# Tuning a nanobody against a Cyclobacteriaceae response regulator

The surface this nanobody comes to cover is a patch of helices and adjoining loops, where charged and polar side chains mix with hydrophobic ones. It belongs to a Cyclobacteriaceae response regulator with a CheY-like receiver domain and a helix-turn-helix DNA-binding domain. All structures and binding effects here are computed, not measured in a laboratory.

Target sequence: MENTKNVLIIEDEILIAEDLAFLLEDMGYRHIGIANNSEKALELFCNHQVDLVLCDININGDKDGIETVQVLLQYKKTPIIYISAFSDQKTVQRAIATSPSSFLTKPYNERSVQIAIDLAVANFSKNSLQLEENETYQKLTQREREIIALIAEGKTSSEIADRLYISPTTAAKHRNNILAKTGCNNTSEVIKLLYS

Starting nanobody: QVQLQESGGGLVQPGGSLRLSCAASGSTSSILVMGWYRQVPGKERELVATINTRGYTNFADSARGRFTISRGNAKNTVYLQMNNLKPEDTAVYYCWSLSLGRSPTTTWGQGTQVTVSS

Backbone model:
């Protein structure tokens, strides 16, 4: 129970939301509830312990998912994963401006949901603001940053390759580029350099 | 529809205490959360403490253990008791509310200055 993350789902398509809730519970997460609009989302968020929010950008009502998250974050800073359709680029840019912890694109499956959650947790950690300000971290590509987050969670090289849909050779190449850019001899030193 | 009025700010020495109050008027039945933010010049407003209608509280790490938040008997007033004040607590403190309805909205007070200095 102490290690179980409590998740709030904000999604107005009830069958989609129920499928996502079922998937999350199978993965070992506990959902607090499903909110189909901003009012219900805020009511649930403010009255329960919420560790993570999965929020569809497009929801019905006066506020969309991004506007809803902006209000939530005024109340309590929490890891946010936006769910978006691939083709909605203008809306994705609005979402990025809120500094979300991660994105999840439709269609998704267990693996893509787990990757989005792993990234959200890693990016939101107590050191995530300090990490984004680190000059060495800023020299890294987005893919290299994704790999560092998974390393910080203790994932093996094979787990990293599998989760990112890349070959072990490609994962090794990214790791070597990280070491070269950071001046480190191994990934433990990288984590110490970036998270200290 | 909601209007917020702060009071209780002022000058205090380090280690001292102040009590801020905020009275809400207008469409107060829709208020879900009230609380306090603060702002140092040149920085963004940051959360200090909130209390919802069920009495649940939330605090920033810098305030936890030194500050308490409570609701008055009138239900539309919240108090922030600030103890063991430090120079870094110097800021403009804003009352804040979140109201539900057809669309959730937030409201800010005009702010009250708290200055902690010897």
């Amino acid at each position: 129970m102490e290690n179980t993350k409590n998740v709030l789902i904000i999604e107005d398509e009830i069958l989609i939301a129920e499928d996502l809730a079922f998937l999350l519970e199978d993965m070992g997460y506990r959902h607090i509830g499903i909110a189909n609009n901003s009012e219900k989302a805020l009511e649930l968020f403010c009255n329960h312990q919420v560790d993570l929010v999965l929020c569809d950008i497009n929801i019905n009502g006066d506020k969309d998912g991004i506007e809803t998250v902006q209000v939530l974050l005024q109340y309590k800073k929490t890891p946010i994963i936006y769910i978006s359709a691939f083709s909605d680029q203008k809306t994705v840019q609005r979402a990025i401006a809120t500094s979300p912890s991660s994105f999840l694109t439709k269609p998704y499956n267990e693996r893509s949901v787990q990757i989005a959650i792993d990234l959200a947790v890693a990016n939101f950690s107590k050191n995530s603001l300090q990490l984004e300000e680190n000059e060495t971290y800023q020299k890294l590509t987005q893919r290299e940053r994704e790999i560092i987050a998974l390393i910080a969670e203790g994932k093996t090289s094979s787990e990293i390759a599998d989760r990112l849909y890349i070959s072990p050779t490609t994962a090794a190449k990214h790791r070597n580029n990280i070491l070269a850019k950071t001046g480190c001899n191994n990934t433990s030193e990288v984590i110490k350099l970036l998270y200290s | 529809q909601v209007q917020l009025q702060e009071s209780g700010g002022g000058l205090v020495q380090p280690g001292g205490s102040l009590r801020l109050s905020c009275a809400a008027s207008g469409s107060t039945s829709s208020i879900l959360v009230m609380g306090w933010y603060r702002q140092v010049p040149g920085k963004e407003r940051e959360l200090v403490a909130t209390i919802n209608t069920r009495g649940y509280t939330n605090f920033a790490d810098s305030a936890r253990g030194r500050f308490t938040i409570s609701r008055g008997n009138a239900k539309n007033t919240v108090y922030l008791q600030m103890n063991n004040l430090k120079p870094e607590d110097t800021a403009v403190y804003y009352c804040w509310s979140l109201s539900l309805g057809r669309s959730p909205t937030t409201t800010w007070g005009q702010g009250t200055q708290v200055t902690v200095s010897s």

Nanobody residues are numbered sequentially, not by an antibody scheme. Each round mutates the running best and is compared with it. At first that is the starting design, which the modelling cannot place on the target with confidence.

## The binder's CDR3, with a visit to CDR1 and CDR2

Round 1 pairs Leu98 to Ile with Pro104 to Met, both in CDR3, and predicted affinity is about flat. Isoleucine keeps position 98 hydrophobic, while methionine replaces a rigid ring with a flexible chain. The placement remains uncertain, and the starting design stays.

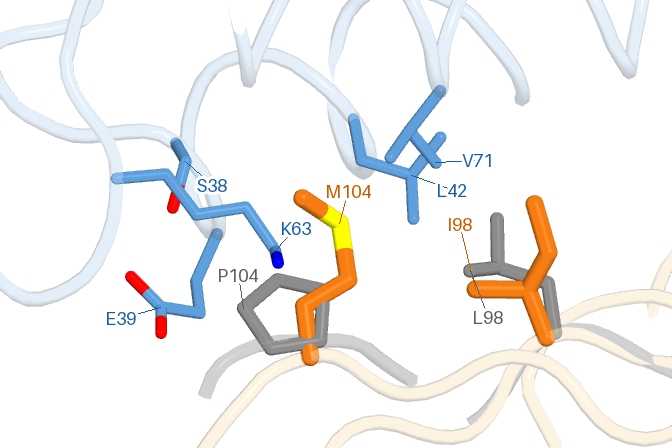
Leu98 to Ile and Pro104 to Met near target Glu39, Leu42 and Val71, with the old binder laid onto the new pose, old side chains gray, new ones orange and target residues blue. Each close-up shows one of several predicted models, with close polar atoms joined by dashes; the description keeps to bonds found in a majority of the models.

In round 2, swapping in Gly101 to Thr and Ser103 to Ile leaves a weaker predicted binder. Both add branched side chains that may restrict CDR3, but there are no reliable contacts to check this against.

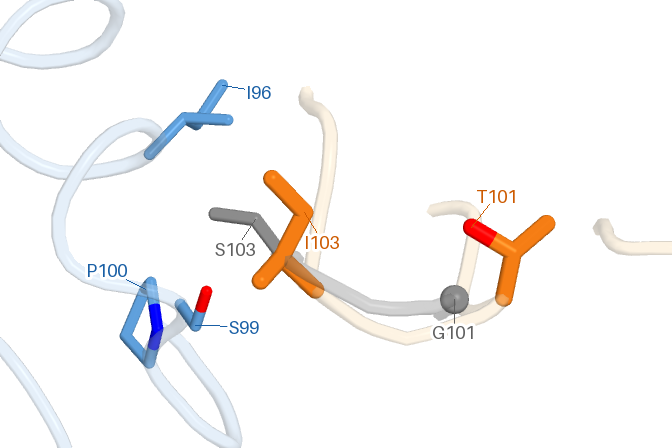
Gly101 to Thr and Ser103 to Ile, with target Ile96, Ser99 and Pro100.

The round 3 mutant, Val33 to Ile in CDR1 with Tyr56 to Lys in CDR2, should bind less avidly than the running best. One mutation adds bulk and the other trades a ring for a positive charge. Their effects cannot be separated, and the docking is still unsettled.

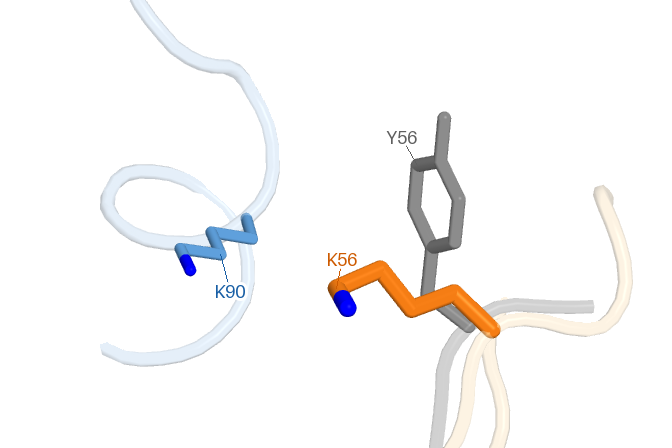
Tyr56 to Lys, with target Lys90.

Round 4 changes Thr106 to Asp in CDR3, and predicted affinity goes down. Aspartate adds a negative charge, which is costly to bury without a partner, though no dependable model shows that happening here.

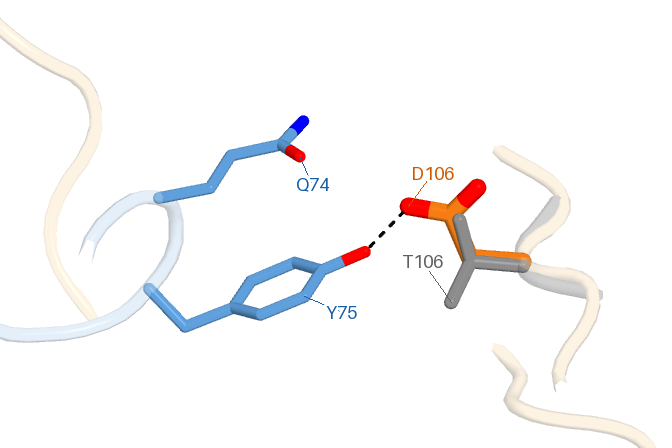
Thr106 to Asp, with target Gln74 and Tyr75.

Swapping in Leu98 to Lys in round 5 is expected to weaken binding. A hydrophobic side chain becomes a charged one, and the nanobody still has no clear site.

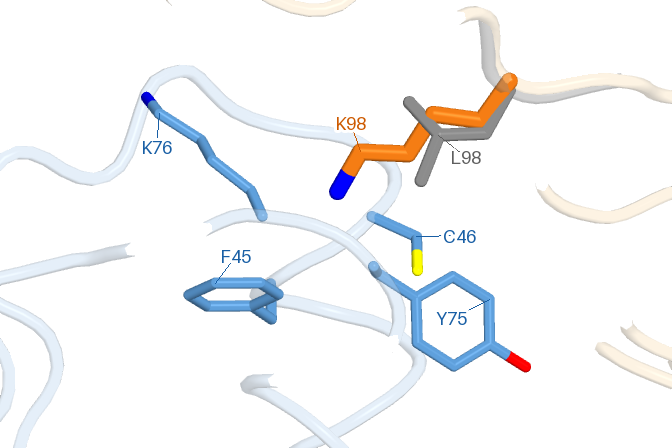
Leu98 to Lys, with target Phe45, Cys46, Tyr75 and Lys76.

Round 6's Trp96 to Arg mutant should bind less avidly than the running best. Losing a broad aromatic surface at the base of CDR3 could affect packing or loop shape, and the uncertain models cannot say which.

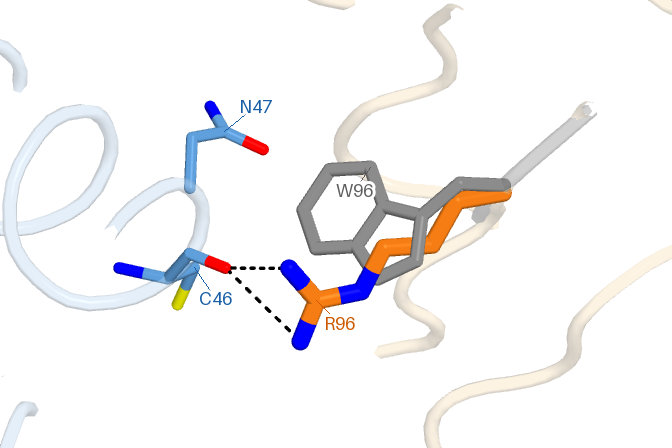
Trp96 to Arg, with target Cys46 and Asn47.

Round 7 tries Leu98 to Asn, and predicted affinity drops, again without a trustworthy placement. Lysine and asparagine both lose ground here while the isoleucine variant holds level, suggesting that position 98 prefers a hydrophobic side chain.

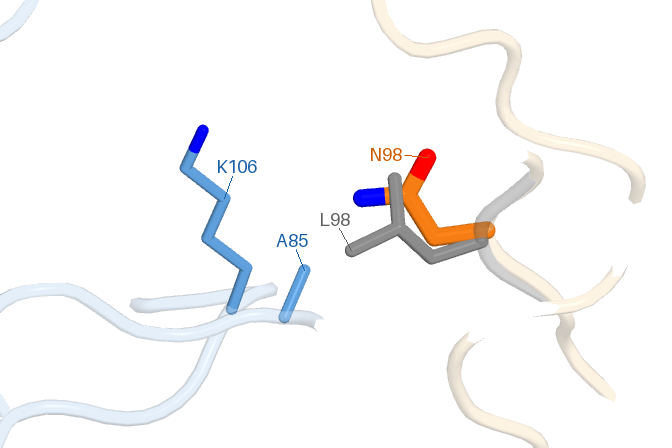
Leu98 to Asn, with target Ala85 and Lys106.

In round 8, swapping in Ser103 to Lys gives a weaker predicted binder. A long, charged side chain may not suit this part of CDR3, but no firm contacts explain the result. The starting design is still the running best.

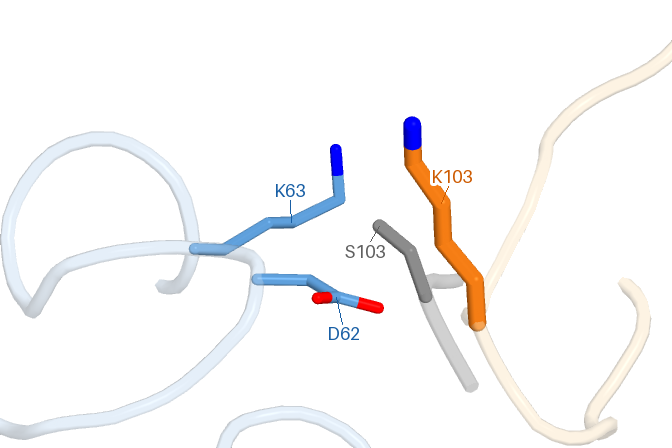
Ser103 to Lys, with target Asp62 and Lys63.

## The binder's position 58

The Asn58 to Tyr mutant of round 9, altered in CDR2, should bind more avidly than the running best, and it takes over that role. The nanobody now docks confidently, with Tyr58 resting against target Lys76 and Lys77. Lysine has a long hydrocarbon stem beneath its charge, and an aromatic ring plausibly covers that stem better than asparagine can.

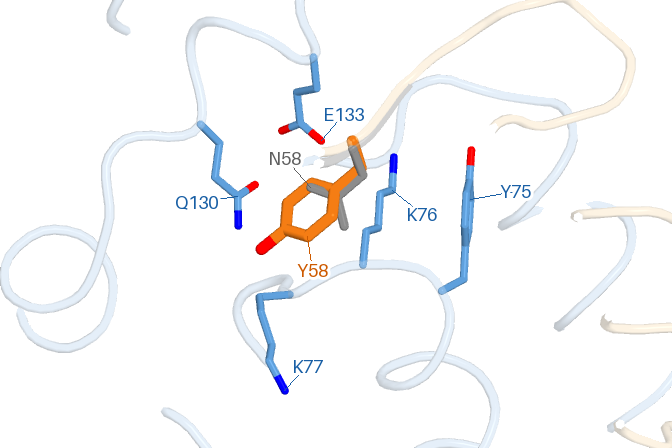
Asn58 to Tyr, with target Tyr75, Lys76 and Lys77.

Round 10 takes Tyr58 to Trp, and predicted affinity falls sharply. The defined placement is lost, and the lysine contacts with it. Being aromatic is apparently not enough: tyrosine's size or its hydroxyl may matter too. Tyr58 stays.

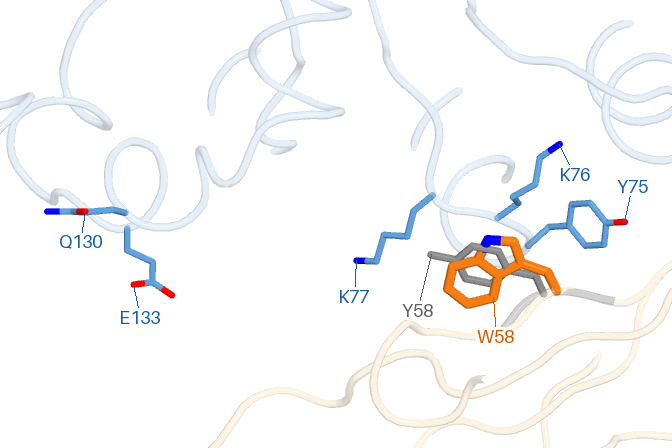
Tyr58 to Trp, with target Tyr75, Lys76 and Lys77.

Swapping in Leu32 to Trp and Tyr58 to His in round 11 is expected to leave a far weaker binder. Beforehand, Leu32 in CDR1 lies against target Cys46 and Tyr58 against the lysines; afterwards, no pose is reliable. Tryptophan may crowd Cys46, and histidine offers a smaller, more polar ring. Either could be responsible, and neither is kept.

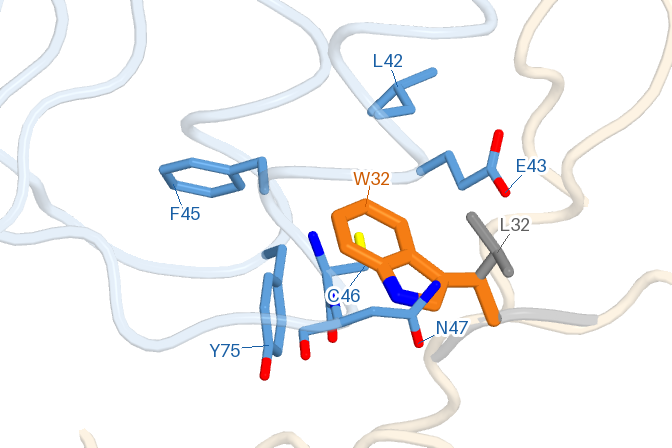
Leu32 to Trp, laid onto the earlier design's pose, with target Leu42, Glu43 and Cys46.

## The loops around target Cys46, Asn47 and Tyr75

The round 12 mutant, Tyr56 to Asn with Ser103 to Gly, should bind more avidly and becomes the running best. Position 56 only grazes target Tyr75, before and after. Ser103 packs against target Asp62, whereas Gly103 just brushes Glu39. These contacts do not explain the gain, which belongs to the two mutations together.

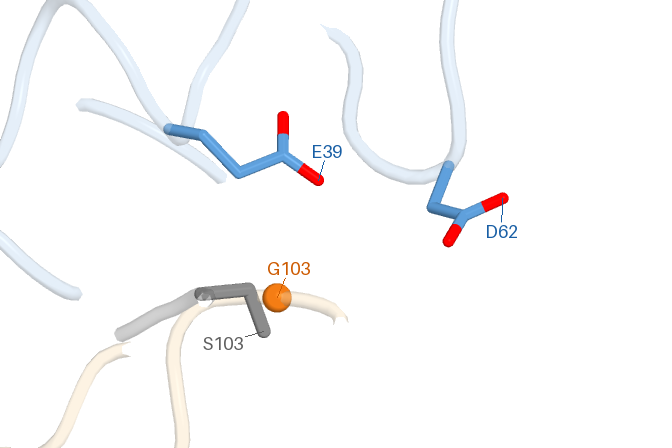
Ser103 to Gly, with target Glu39 and Asp62.

Round 13 combines Val33 to Ala, Asn52 to Ser and Arg54 to Asn, and predicted affinity rises sharply. Ala33 keeps valine's contact with target Tyr75 but gives up Cys46. Ser52 retains asparagine's hydrogen bond to the Cys46 backbone, adds one to target Asn47, and nestles against Cys46 and Tyr75. Asn54 packs against Asn47, which arginine hardly reached.

Unchanged binder residues gain too. Leu32 now meets target Glu43, while Asn56 packs against Asn47 and hydrogen-bonds to the Cys46 backbone. Each new side chain is smaller than the old, so a reasonable inference is that CDR1 and CDR2 can settle closer to the target. No single mutation can take the credit, and all three are carried forward.

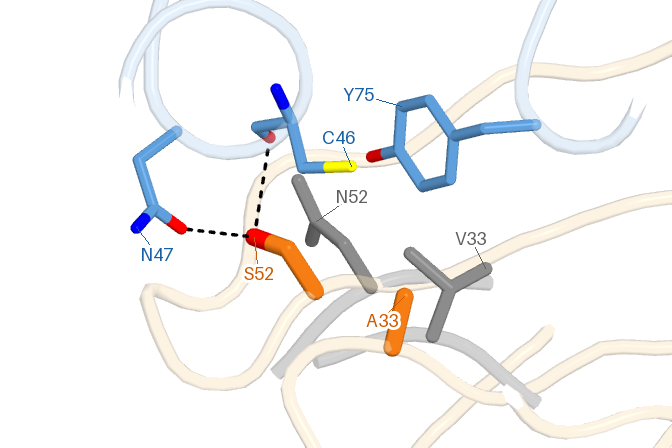
Val33 to Ala and Asn52 to Ser, with target Cys46, Asn47 and Tyr75.

In round 14, swapping in Ser52 to Asn and Asn56 to Tyr, both reversions, leaves a weaker predicted binder. Asn52 keeps serine's hydrogen bonds but no longer packs against target Cys46. Tyr56 still touches Asn47, yet loses the hydrogen bonds Asn56 makes to the backbone of Cys46 and His48, and its own backbone bond to Tyr75.

Elsewhere, binder Leu32 parts from Glu43, Asn54 trades packing for a hydrogen bond to Asn47, and Tyr58 gains a bond to the Lys77 backbone. These new bonds apparently do not make up for the snug fit of the smaller pair, so Ser52 and Asn56 stay.

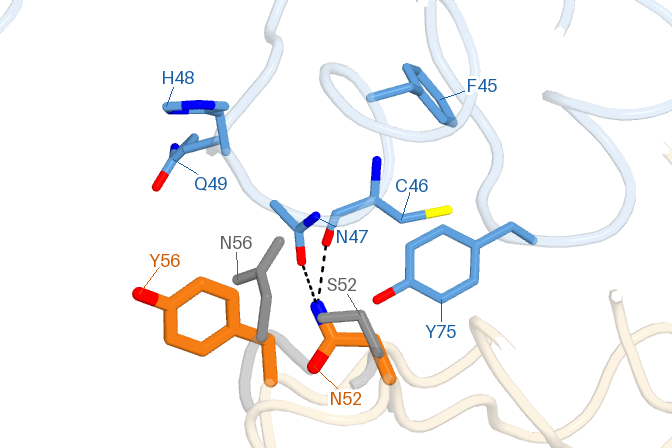
Ser52 to Asn and Asn56 to Tyr, with target Cys46, Asn47, His48 and Tyr75.

Round 15's mutant carries Ser52 to Gln, Tyr58 to His and Gly103 to Asn, and should bind far less avidly than the running best. It docks differently. Gln52 abandons serine's partners and hydrogen-bonds to the backbone of target Phe103, while position 58 moves from Lys76 to Ala85. Asn103 has no steady contact, where glycine skimmed Glu39 and Asp62. Glutamine may be too long for serine's niche, though the other mutations could contribute. The set is dropped.

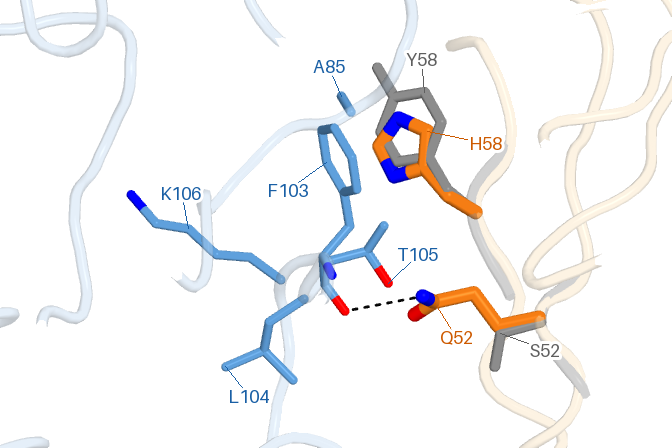
Ser52 to Gln and Tyr58 to His, with target Ala85 and Phe103 and the old binder laid onto the new pose.

Round 16 changes Thr50 to Tyr in CDR2, and predicted affinity falls steeply. Thr50 both packs against target Tyr75 and hydrogen-bonds to its backbone. With tyrosine, the nanobody can no longer be placed reliably. The ring is probably too large for a spot where threonine's hydroxyl sits close to the target's main chain, and Thr50 stays.

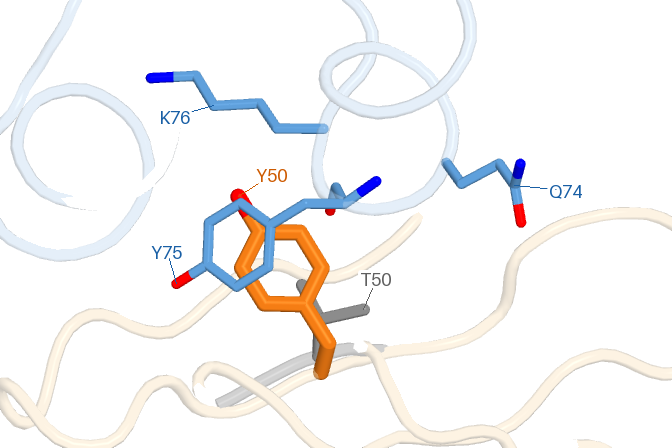
Thr50 to Tyr, laid onto the earlier design's pose, with target Gln74, Tyr75 and Lys76.

Swapping in Leu32 to Gln and Tyr58 to His in round 17 is expected to weaken binding. Leu32 lies across target Leu42, Glu43 and Cys46; glutamine keeps only Cys46 and adds a hydrogen bond to Asn47. His58 still touches Lys76, as tyrosine does. Binder Asn56 also loses its packing on Asn47, and Leu98 its contact with Val71. The new bond seems a poor trade for the lost packing, although histidine may share the blame. Neither mutation is kept.

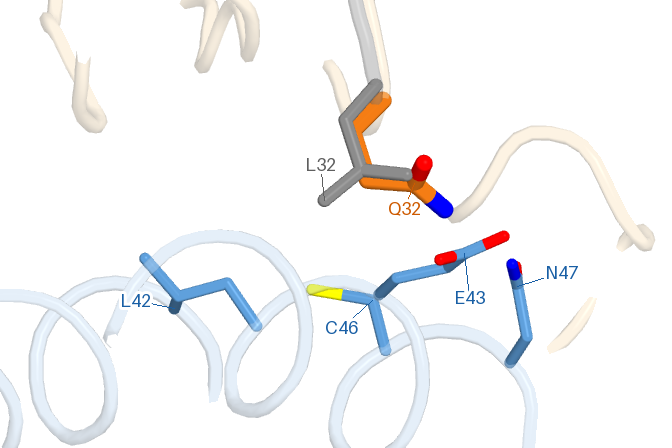
Leu32 to Gln, with target Leu42, Glu43, Cys46 and Asn47.

## The whole interface

The best design overall comes from round 13. It carries Val33 to Ala, Asn52 to Ser, Arg54 to Asn, Tyr56 to Asn, Asn58 to Tyr and Ser103 to Gly. Its interface is modelled with confidence, and it is predicted to bind far better than the starting nanobody.

Final nanobody: QVQLQESGGGLVQPGGSLRLSCAASGSTSSILAMGWYRQVPGKERELVATISTNGNTYFADSARGRFTISRGNAKNTVYLQMNNLKPEDTAVYYCWSLSLGRGPTTTWGQGTQVTVSS

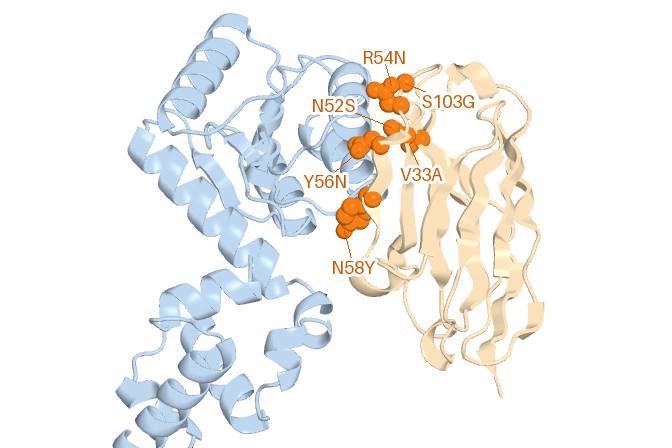
The whole final complex, with the target pale blue, the binder pale orange and side chains that differ from the start as orange spheres.

The predictions favor compact side chains facing target Cys46, Asn47 and Tyr75. Binder Thr50, Ser52 and Asn56 hydrogen-bond to the target backbone there, while Ala33 and Asn54 pack alongside. Position 58 does best with tyrosine, lying against target Lys76.

They also favor hydrophobic cover for the helices. Binder Leu32, Leu98, Leu100 and Pro104 gather around target Leu42, with Leu98 reaching Val71. Trp96 and the framework residue Tyr37 both pack against and hydrogen-bond to target Gln74. Leu100 and Tyr37 are never mutated, so their importance rests on the modelled contacts alone.

The predictions argue against tyrosine at 50, tryptophan at 58, polar or charged residues at 98, arginine at 96, lysine at 103 and aspartate at 106. Larger residues at 52, histidine at 58 and replacements for Leu32 also fare poorly, though only in combinations. Overall, this target appears to want small polar side chains that reach its backbone, bordered by leucines and aromatic rings that fit closely.